The target is a luciferase-like domain-containing protein.

Target sequence: MTTRERARAKANTQQMAQYTELWIVGHPADVAALVHTASRSGLLAYVSPPASMGGDDPRIRRYLRLRAHRTR

Starting nanobody, numbered sequentially along the chain: EVQLVESGGGVVQPGGSLRLSCAASGFTFSYWSMYWYRQAAGIERELIASISRRGSIKYVDSVKGRFTISRDNSENTMYLQMNSLRAEDTGLYYCAKPALVIWIFPPPIEIIELVWGQGTLVTVSS

Predicted structure:
């Protein structure tokens, strides 16, 4: 592996480790409570707009990115 | 409000049959996969059969060939036909539906919260 390939692999590993991704599907009130908890954590970097599941499913879907705090 | 109500449990002898029903309300039944679980004393609930919204069916090995899951979307009801019952089939039988799902990455973790019925008791004894 060349020095350039090693640097590229290391950067990709560090980028993936910076975030924890969550996909949440549930009733709007439950999803709102989870997003609120995530927001209060101080780690919430992104939250998608709510999206319906389609059809007669009353649930919504949201995507979140949380900053990962690595202890190592 | 989502409600699942199981019925049809009872006492039968080994080799006997029972038909369980799960009456569903408070949601569009035909849109959802549905599950049967059972719980013997001192053991965690175990999934025994599932049926998708389009009718795809799965069983655990211990019940294959003896139990048949089905659904009637017009009646908002799922069924479990249990034949050739054995003593080890004794337990509380629950229907369940998915409600809250969280997928986390990394590491990959899936959390599924289910809505449960109250259960119906099946006792297989001589």
């Amino acid at each position: 592996m060349t020095t350039r390939e090693r640097a590229r692999a290391k950067a990709n590993t560090q980028q993936m480790a910076q975030y924890t991704e969550l996909w949440i599907v549930g009733h709007p009130a439950d999803v709102a409570a989870l997003v609120h908890t995530a927001s209060r954590s101080g780690l919430l970097a992104y939250v998608s707009p709510p999206a319906s599941m389609g059809g007669d499913d009353p649930r919504i879907r949201r995507y979140l990115r949380l900053r990962a705090h690595r202890t190592r | 409000e989502v409600q699942l109500v199981e019925s049809g449990g009872g006492v039968v002898q080994p080799g006997g049959s029972l038909r369980l029903s799960c009456a569903a309300s408070g949601f569009t039944f035909s849109y959802w996969s549905m599950y049967w679980y059972r719980q013997a004393a001192g053991i965690e609930r175990e999934l025994i059969a599932s049926i998708s919204r389009r009718g795809s069916i799965k069983y655990v090995d211990s019940v294959k060939g003896r139990f048949t899951i089905s659904r009637d979307n017009s009646e908002n009801t799922m069924y479990l036909q249990m034949n050739s019952l054995r003593a080890e089939d004794t337990g509380l039988y629950y229907c369940a539906k998915p409600a809250l799902v969280i997928w986390i990455f990394p590491p990959p973790i899936e959390i599924i919260e289910l809505v449960w019925g109250q259960g119906t008791l099946v006792t297989v004894s001589s």

All structures and effects here come from comparing computer predictions, not from measurements.

The first mutant carries Ile102Asn in the nanobody's CDR3 loop, and it is expected to reduce affinity sharply. In the parent sequence, Ile102 rests against Ile24 on a strand of the target. With asparagine there, the nanobody cannot be placed with confidence. A polar amide is probably a poor substitute for a hydrocarbon side chain on this greasy surface.

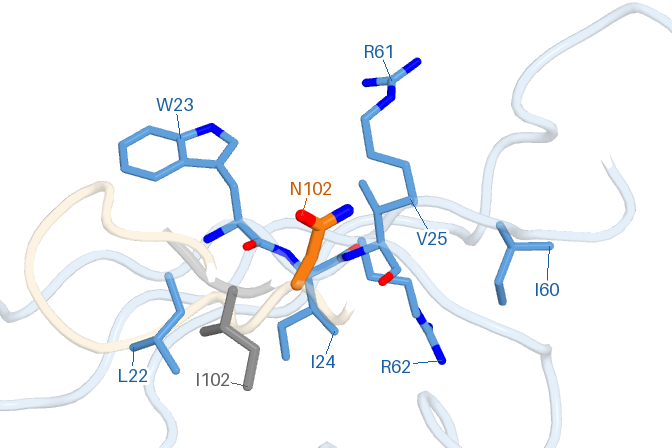
Ile102Asn, with the old side chain in gray, the new one in orange and target residues, including Leu22 and Ile24, in blue. These views use one predicted model apiece and draw its polar contacts as dashes; a bond that most other predictions lack is treated as absent in the text.

Phe105Gly, farther along CDR3, is predicted to be very damaging. Phe105 touches the target's Met16 and makes a backbone hydrogen bond with its Glu21, whereas the mutant has no reliable binding pose. Glycine could form the same bond in principle, so the lost side chain and added flexibility are the likelier causes.

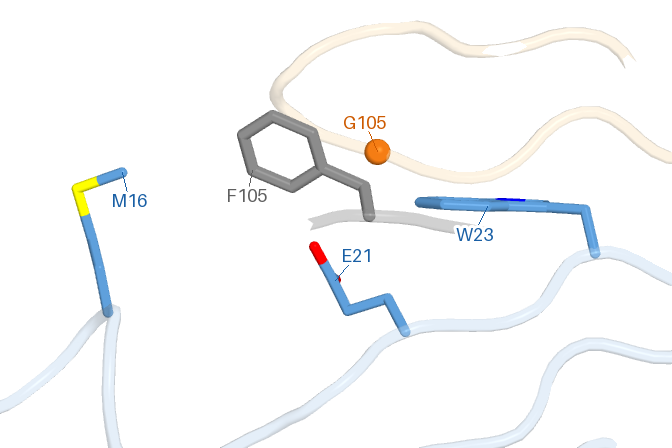
Phe105Gly beside target residues Met16, Glu21 and Trp23.

With Trp103Phe, predicted affinity is essentially unchanged, and the parent sequence stays. Both residues lie against the target's Trp23 and share a backbone hydrogen bond with it. The smaller aromatic ring seems able to do the same job.

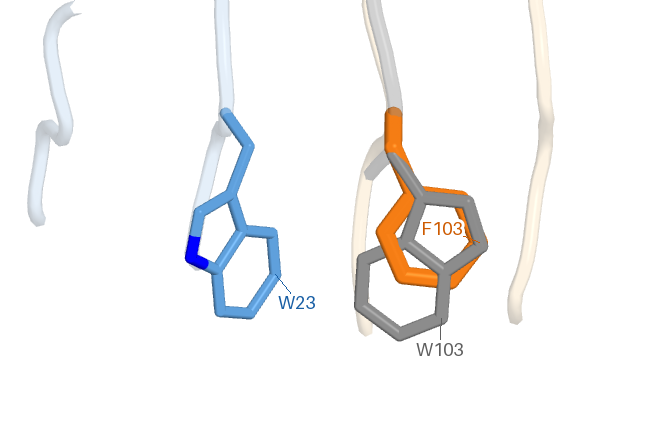
Trp103Phe next to the target's Trp23.

Ile102Leu brings a large decrease in predicted affinity. The parent's contact with target Ile24 gives way to an uncertain placement of the whole nanobody. Leucine matches isoleucine in size and is similarly hydrophobic, which suggests that shape matters here. Isoleucine branches next to the backbone, a feature that also suits an extended strand.

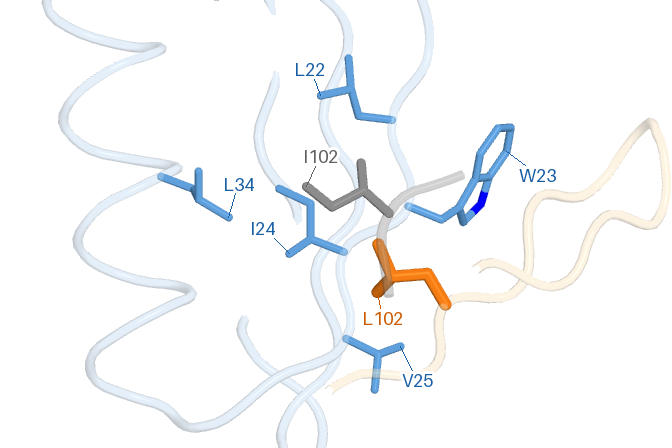
Ile102Leu among target residues Leu22, Ile24 and Leu34.

The triple mutant Ala99Gln + Phe105Asn + Pro106Val is expected to reduce affinity. Ala99 and Pro106 only graze the target in the parent sequence, while Phe105 engages target Met16 and Glu21. No dependable pose emerges for the mutant. Losing the phenylalanine is a plausible cause, but the three effects cannot be separated.

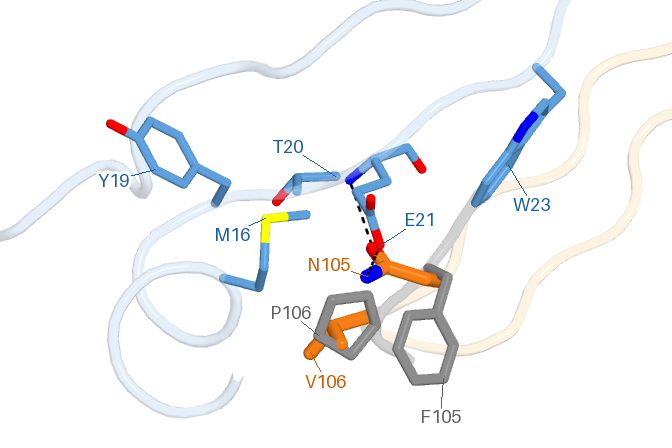
Phe105Asn and Pro106Val near target residues Met16, Tyr19, Thr20 and Glu21.

Ala99Ser is predicted to be tolerated, with no real gain, and is not kept. Alanine brushes the target's Val25, Gly26 and Arg59, and the serine mutant forms a backbone-mediated hydrogen bond with Arg59. The new bond may do little more than replace one to water.

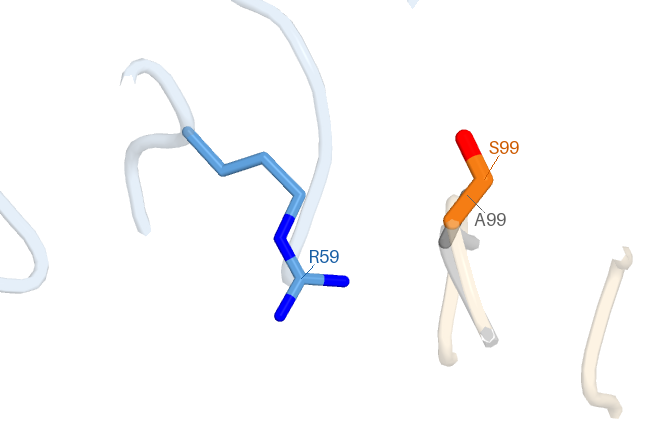
Ala99Ser alongside the target's Arg59.

Predicted affinity decreases steeply with Ile104His. The isoleucine makes only glancing contact with target Thr20, Glu21 and Leu22, yet histidine leaves the complex without a convincing arrangement. Such light contacts do not explain so large an effect, though isoleucine may help keep this part of CDR3 extended.

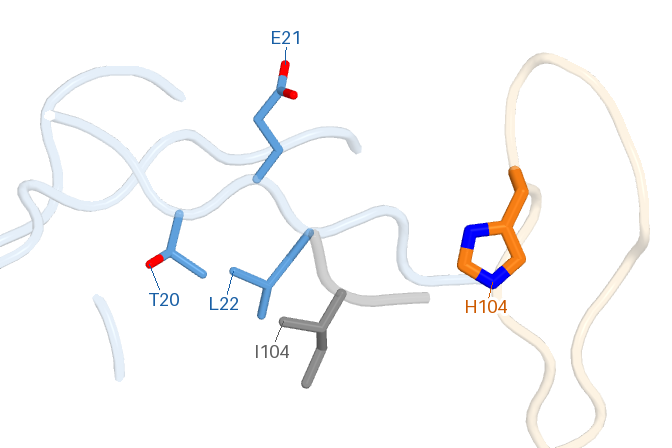
Ile104His with target residues Thr20, Glu21 and Leu22.

Ala99Lys is expected to enhance affinity greatly, and this mutant becomes the parent sequence. Where alanine hardly reached the target, lysine lies against Asp30 on a target helix, putting a positive side chain by a negative one. Contacts also appear in other loops: the nanobody's Trp32 meets target His27, and its Arg53 forms a salt bridge with target Asp56 and touches Asp57. The benefit may therefore reflect better seating of the whole nanobody.

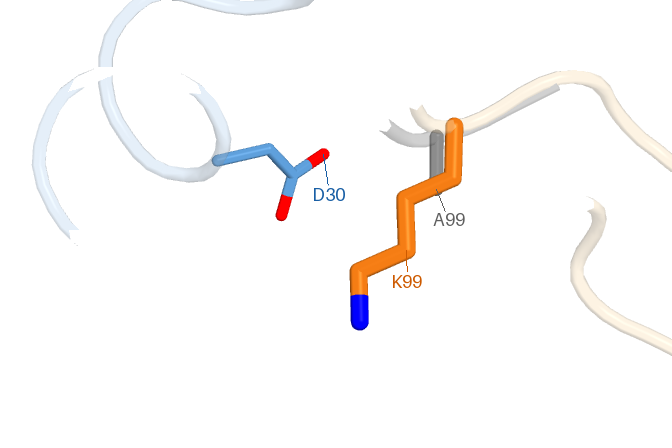
Ala99Lys next to the target's Asp30.

On this new background, Leu100Val is predicted to be damaging. Leu100 of CDR3 sits against Asp30 and Val31 of the target helix, while valine touches Asp30 and Leu34. The shorter side chain still reaches the helix but presumably covers it less well.

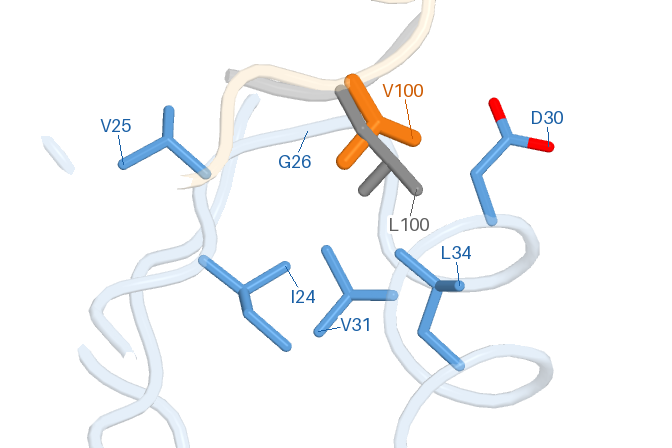
Leu100Val near target residues Asp30, Val31 and Leu34.

For Ile102Gly, the predicted loss of affinity is severe. In the current parent sequence, Ile102 nestles against the target's Leu22 and Leu34, linking a strand and the helix. Glycine has no side chain to fill that hydrophobic space, which may be why the mutant has no well-defined pose.

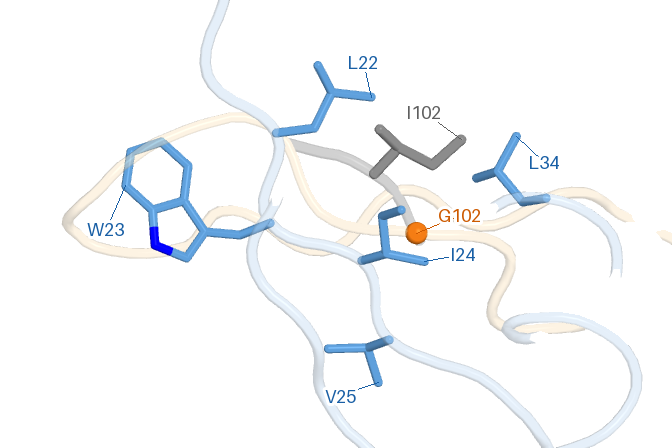
Ile102Gly among target residues Leu22, Ile24 and Leu34.

Lys99Leu is expected to reduce affinity. Leucine still touches target Asp30, but in CDR2 the nanobody's Arg53 loses contact with target Asp57, and its Arg54 loses a salt bridge to target Asp56. Simply reaching Asp30 appears insufficient, and lysine's charge or length may help position the other loops.

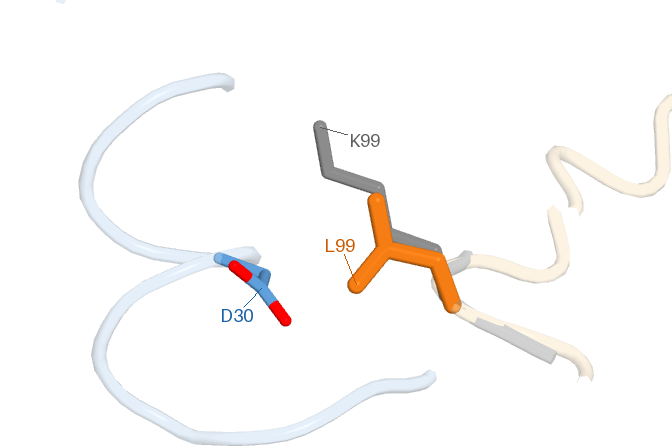
Lys99Leu beside the target's Asp30.

Phe105Arg leaves predicted affinity about where it was, so the parent sequence is retained. Arginine keeps the backbone hydrogen bond to target Glu21, adds a salt bridge with it, and lies against both Glu21 and Trp23. Meanwhile, the nanobody's Arg53 loses its contact with target Asp57, so gains and losses may cancel.

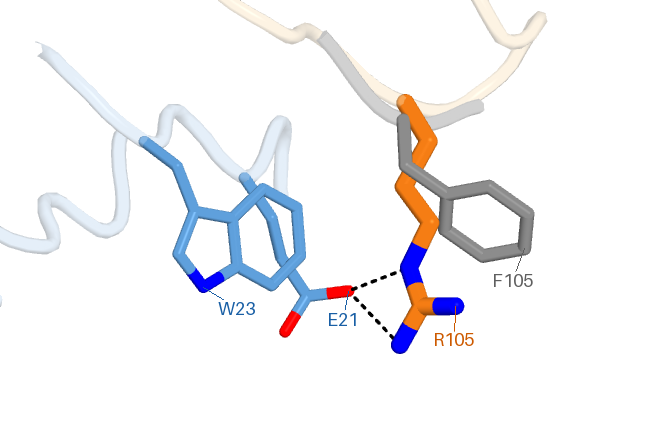
Phe105Arg with the target's Glu21 and Trp23.

Trp103Arg is predicted to be highly damaging. Tryptophan holds the target's Trp23 through both backbone and side chain, but the mutant docks differently, and its arginine finds no lasting partner. In this background, removing the aromatic ring seems to unsettle the binding arrangement.

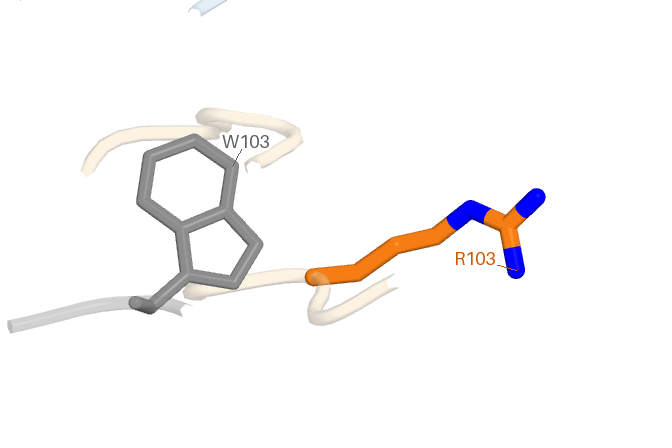
Trp103Arg in the nanobody's CDR3.

With Val101Glu + Trp103Arg + Phe105Arg, predicted affinity increases, and all three replacements enter the parent sequence. These positions keep their backbone hydrogen bonds to target Val25, Trp23 and Glu21, respectively, in the alternating pattern of paired strands. Glu101 adds a salt bridge to target Arg59, Arg105 adds one to target Glu21, and both arginines lie against target Trp23.

Context clearly matters, since Trp103Arg alone is predicted to be very damaging and Phe105Arg alone to be neutral. One reading is that the flanking salt bridges hold the strand in register, letting Arg103 settle on the target's aromatic ring. Val101Glu is not tested alone, so no single replacement can take the credit.

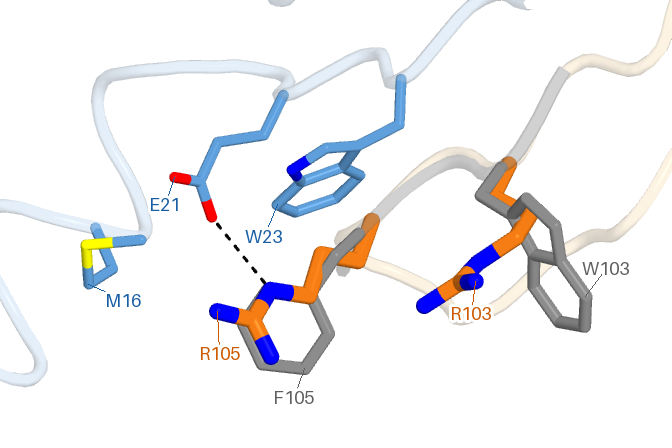
Trp103Arg and Phe105Arg near target residues Met16, Glu21 and Trp23.

In CDR2, Arg54Thr is predicted to be neutral and is not carried forward. Arginine forms a salt bridge with target Asp56, while threonine makes no consistent contact. That bridge apparently contributes little, as is common for charge pairs open to water.

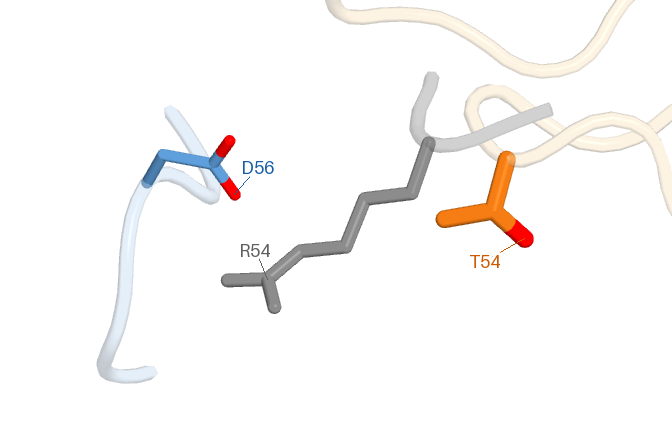
Arg54Thr alongside the target's Asp56.

Arg54Gln + Ile102Gln + Ile104Val is expected to reduce affinity drastically. In the parent sequence, Arg54 pairs with target Asp56, Ile102 fits against target Leu22, Ile24 and Leu34, and Ile104 skims the target strand. The mutant cannot be docked reliably. The polar glutamine at 102 is the leading suspect given the earlier single replacements there, although the other two may contribute.

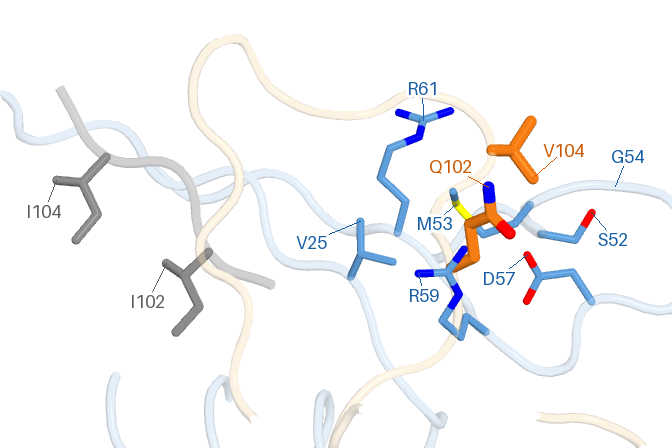
Ile102Gln and Ile104Val, shown with target residues including Val25, Arg59 and Arg61.

Phe29Ile, in CDR1, is predicted to be advantageous and joins the parent sequence. Neither residue makes a persistent contact with the target. Nearby, however, the nanobody's Tyr31 now rests on target Asp56, while its Arg54 gives up the salt bridge to that residue. The effect is probably indirect, perhaps through a change in the shape of CDR1.

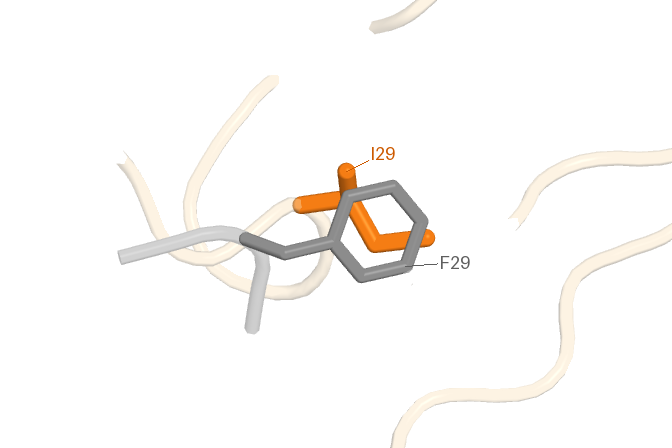
Phe29Ile in the nanobody's CDR1.

When Ile102Leu is made in this parent sequence, predicted affinity again decreases sharply. Isoleucine contacts target Leu22, Ile24 and Leu34, whereas leucine yields no trustworthy pose. The improvements elsewhere do not seem to relax the need for isoleucine's shape.

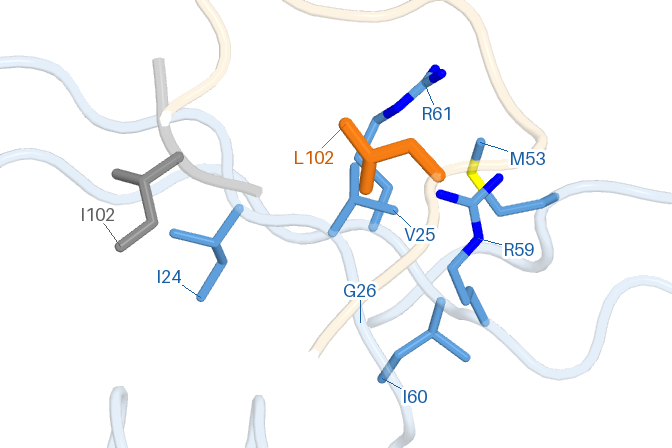
Ile102Leu, shown with target residues including Ile24, Val25 and Arg59.

The best design overall carries Phe29Ile + Ala99Lys + Val101Glu + Trp103Arg + Phe105Arg. Its interface is modelled with confidence, and its predicted affinity is far higher than that of the starting nanobody.

Final sequence: EVQLVESGGGVVQPGGSLRLSCAASGFTISYWSMYWYRQAAGIERELIASISRRGSIKYVDSVKGRFTISRDNSENTMYLQMNSLRAEDTGLYYCAKPKLEIRIRPPPIEIIELVWGQGTLVTVSS

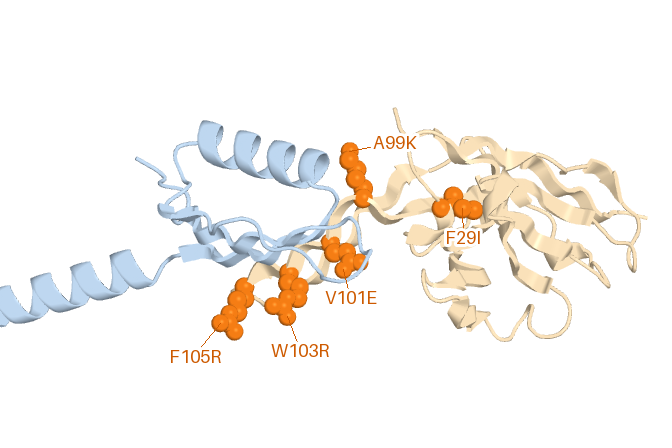
The whole final complex, with the target in pale blue, the nanobody in pale orange and the side chains that differ from the start as orange spheres.

For this target, the predictions favor a CDR3 that runs alongside the target strand, with binder positions 101, 103 and 105 making backbone hydrogen bonds to target Val25, Trp23 and Glu21. The hydrophobic anchor is the binder's Ile102, set against target Leu22, Ile24 and Leu34. Leucine at 100 covers the target helix, and isoleucine at 104 is worth keeping despite its light contacts.

Around that core, they favor complementary charges: Lys99 by target Asp30, Glu101 with target Arg59, Arg105 with target Glu21, and Arg53 with target Asp56. Position 103 needs a side chain that can lie on target Trp23, either an aromatic ring or, when accompanied by Glu101 and Arg105, an arginine. In CDR1, the aromatic Tyr31 and Trp32 cover the target loop around Pro58, with isoleucine preferred over phenylalanine at 29.

The predictions argue against replacing the binder's Ile102, even with leucine, and against glycine at 105, histidine at 104, valine at 100, leucine in place of Lys99, or arginine at 103 on its own.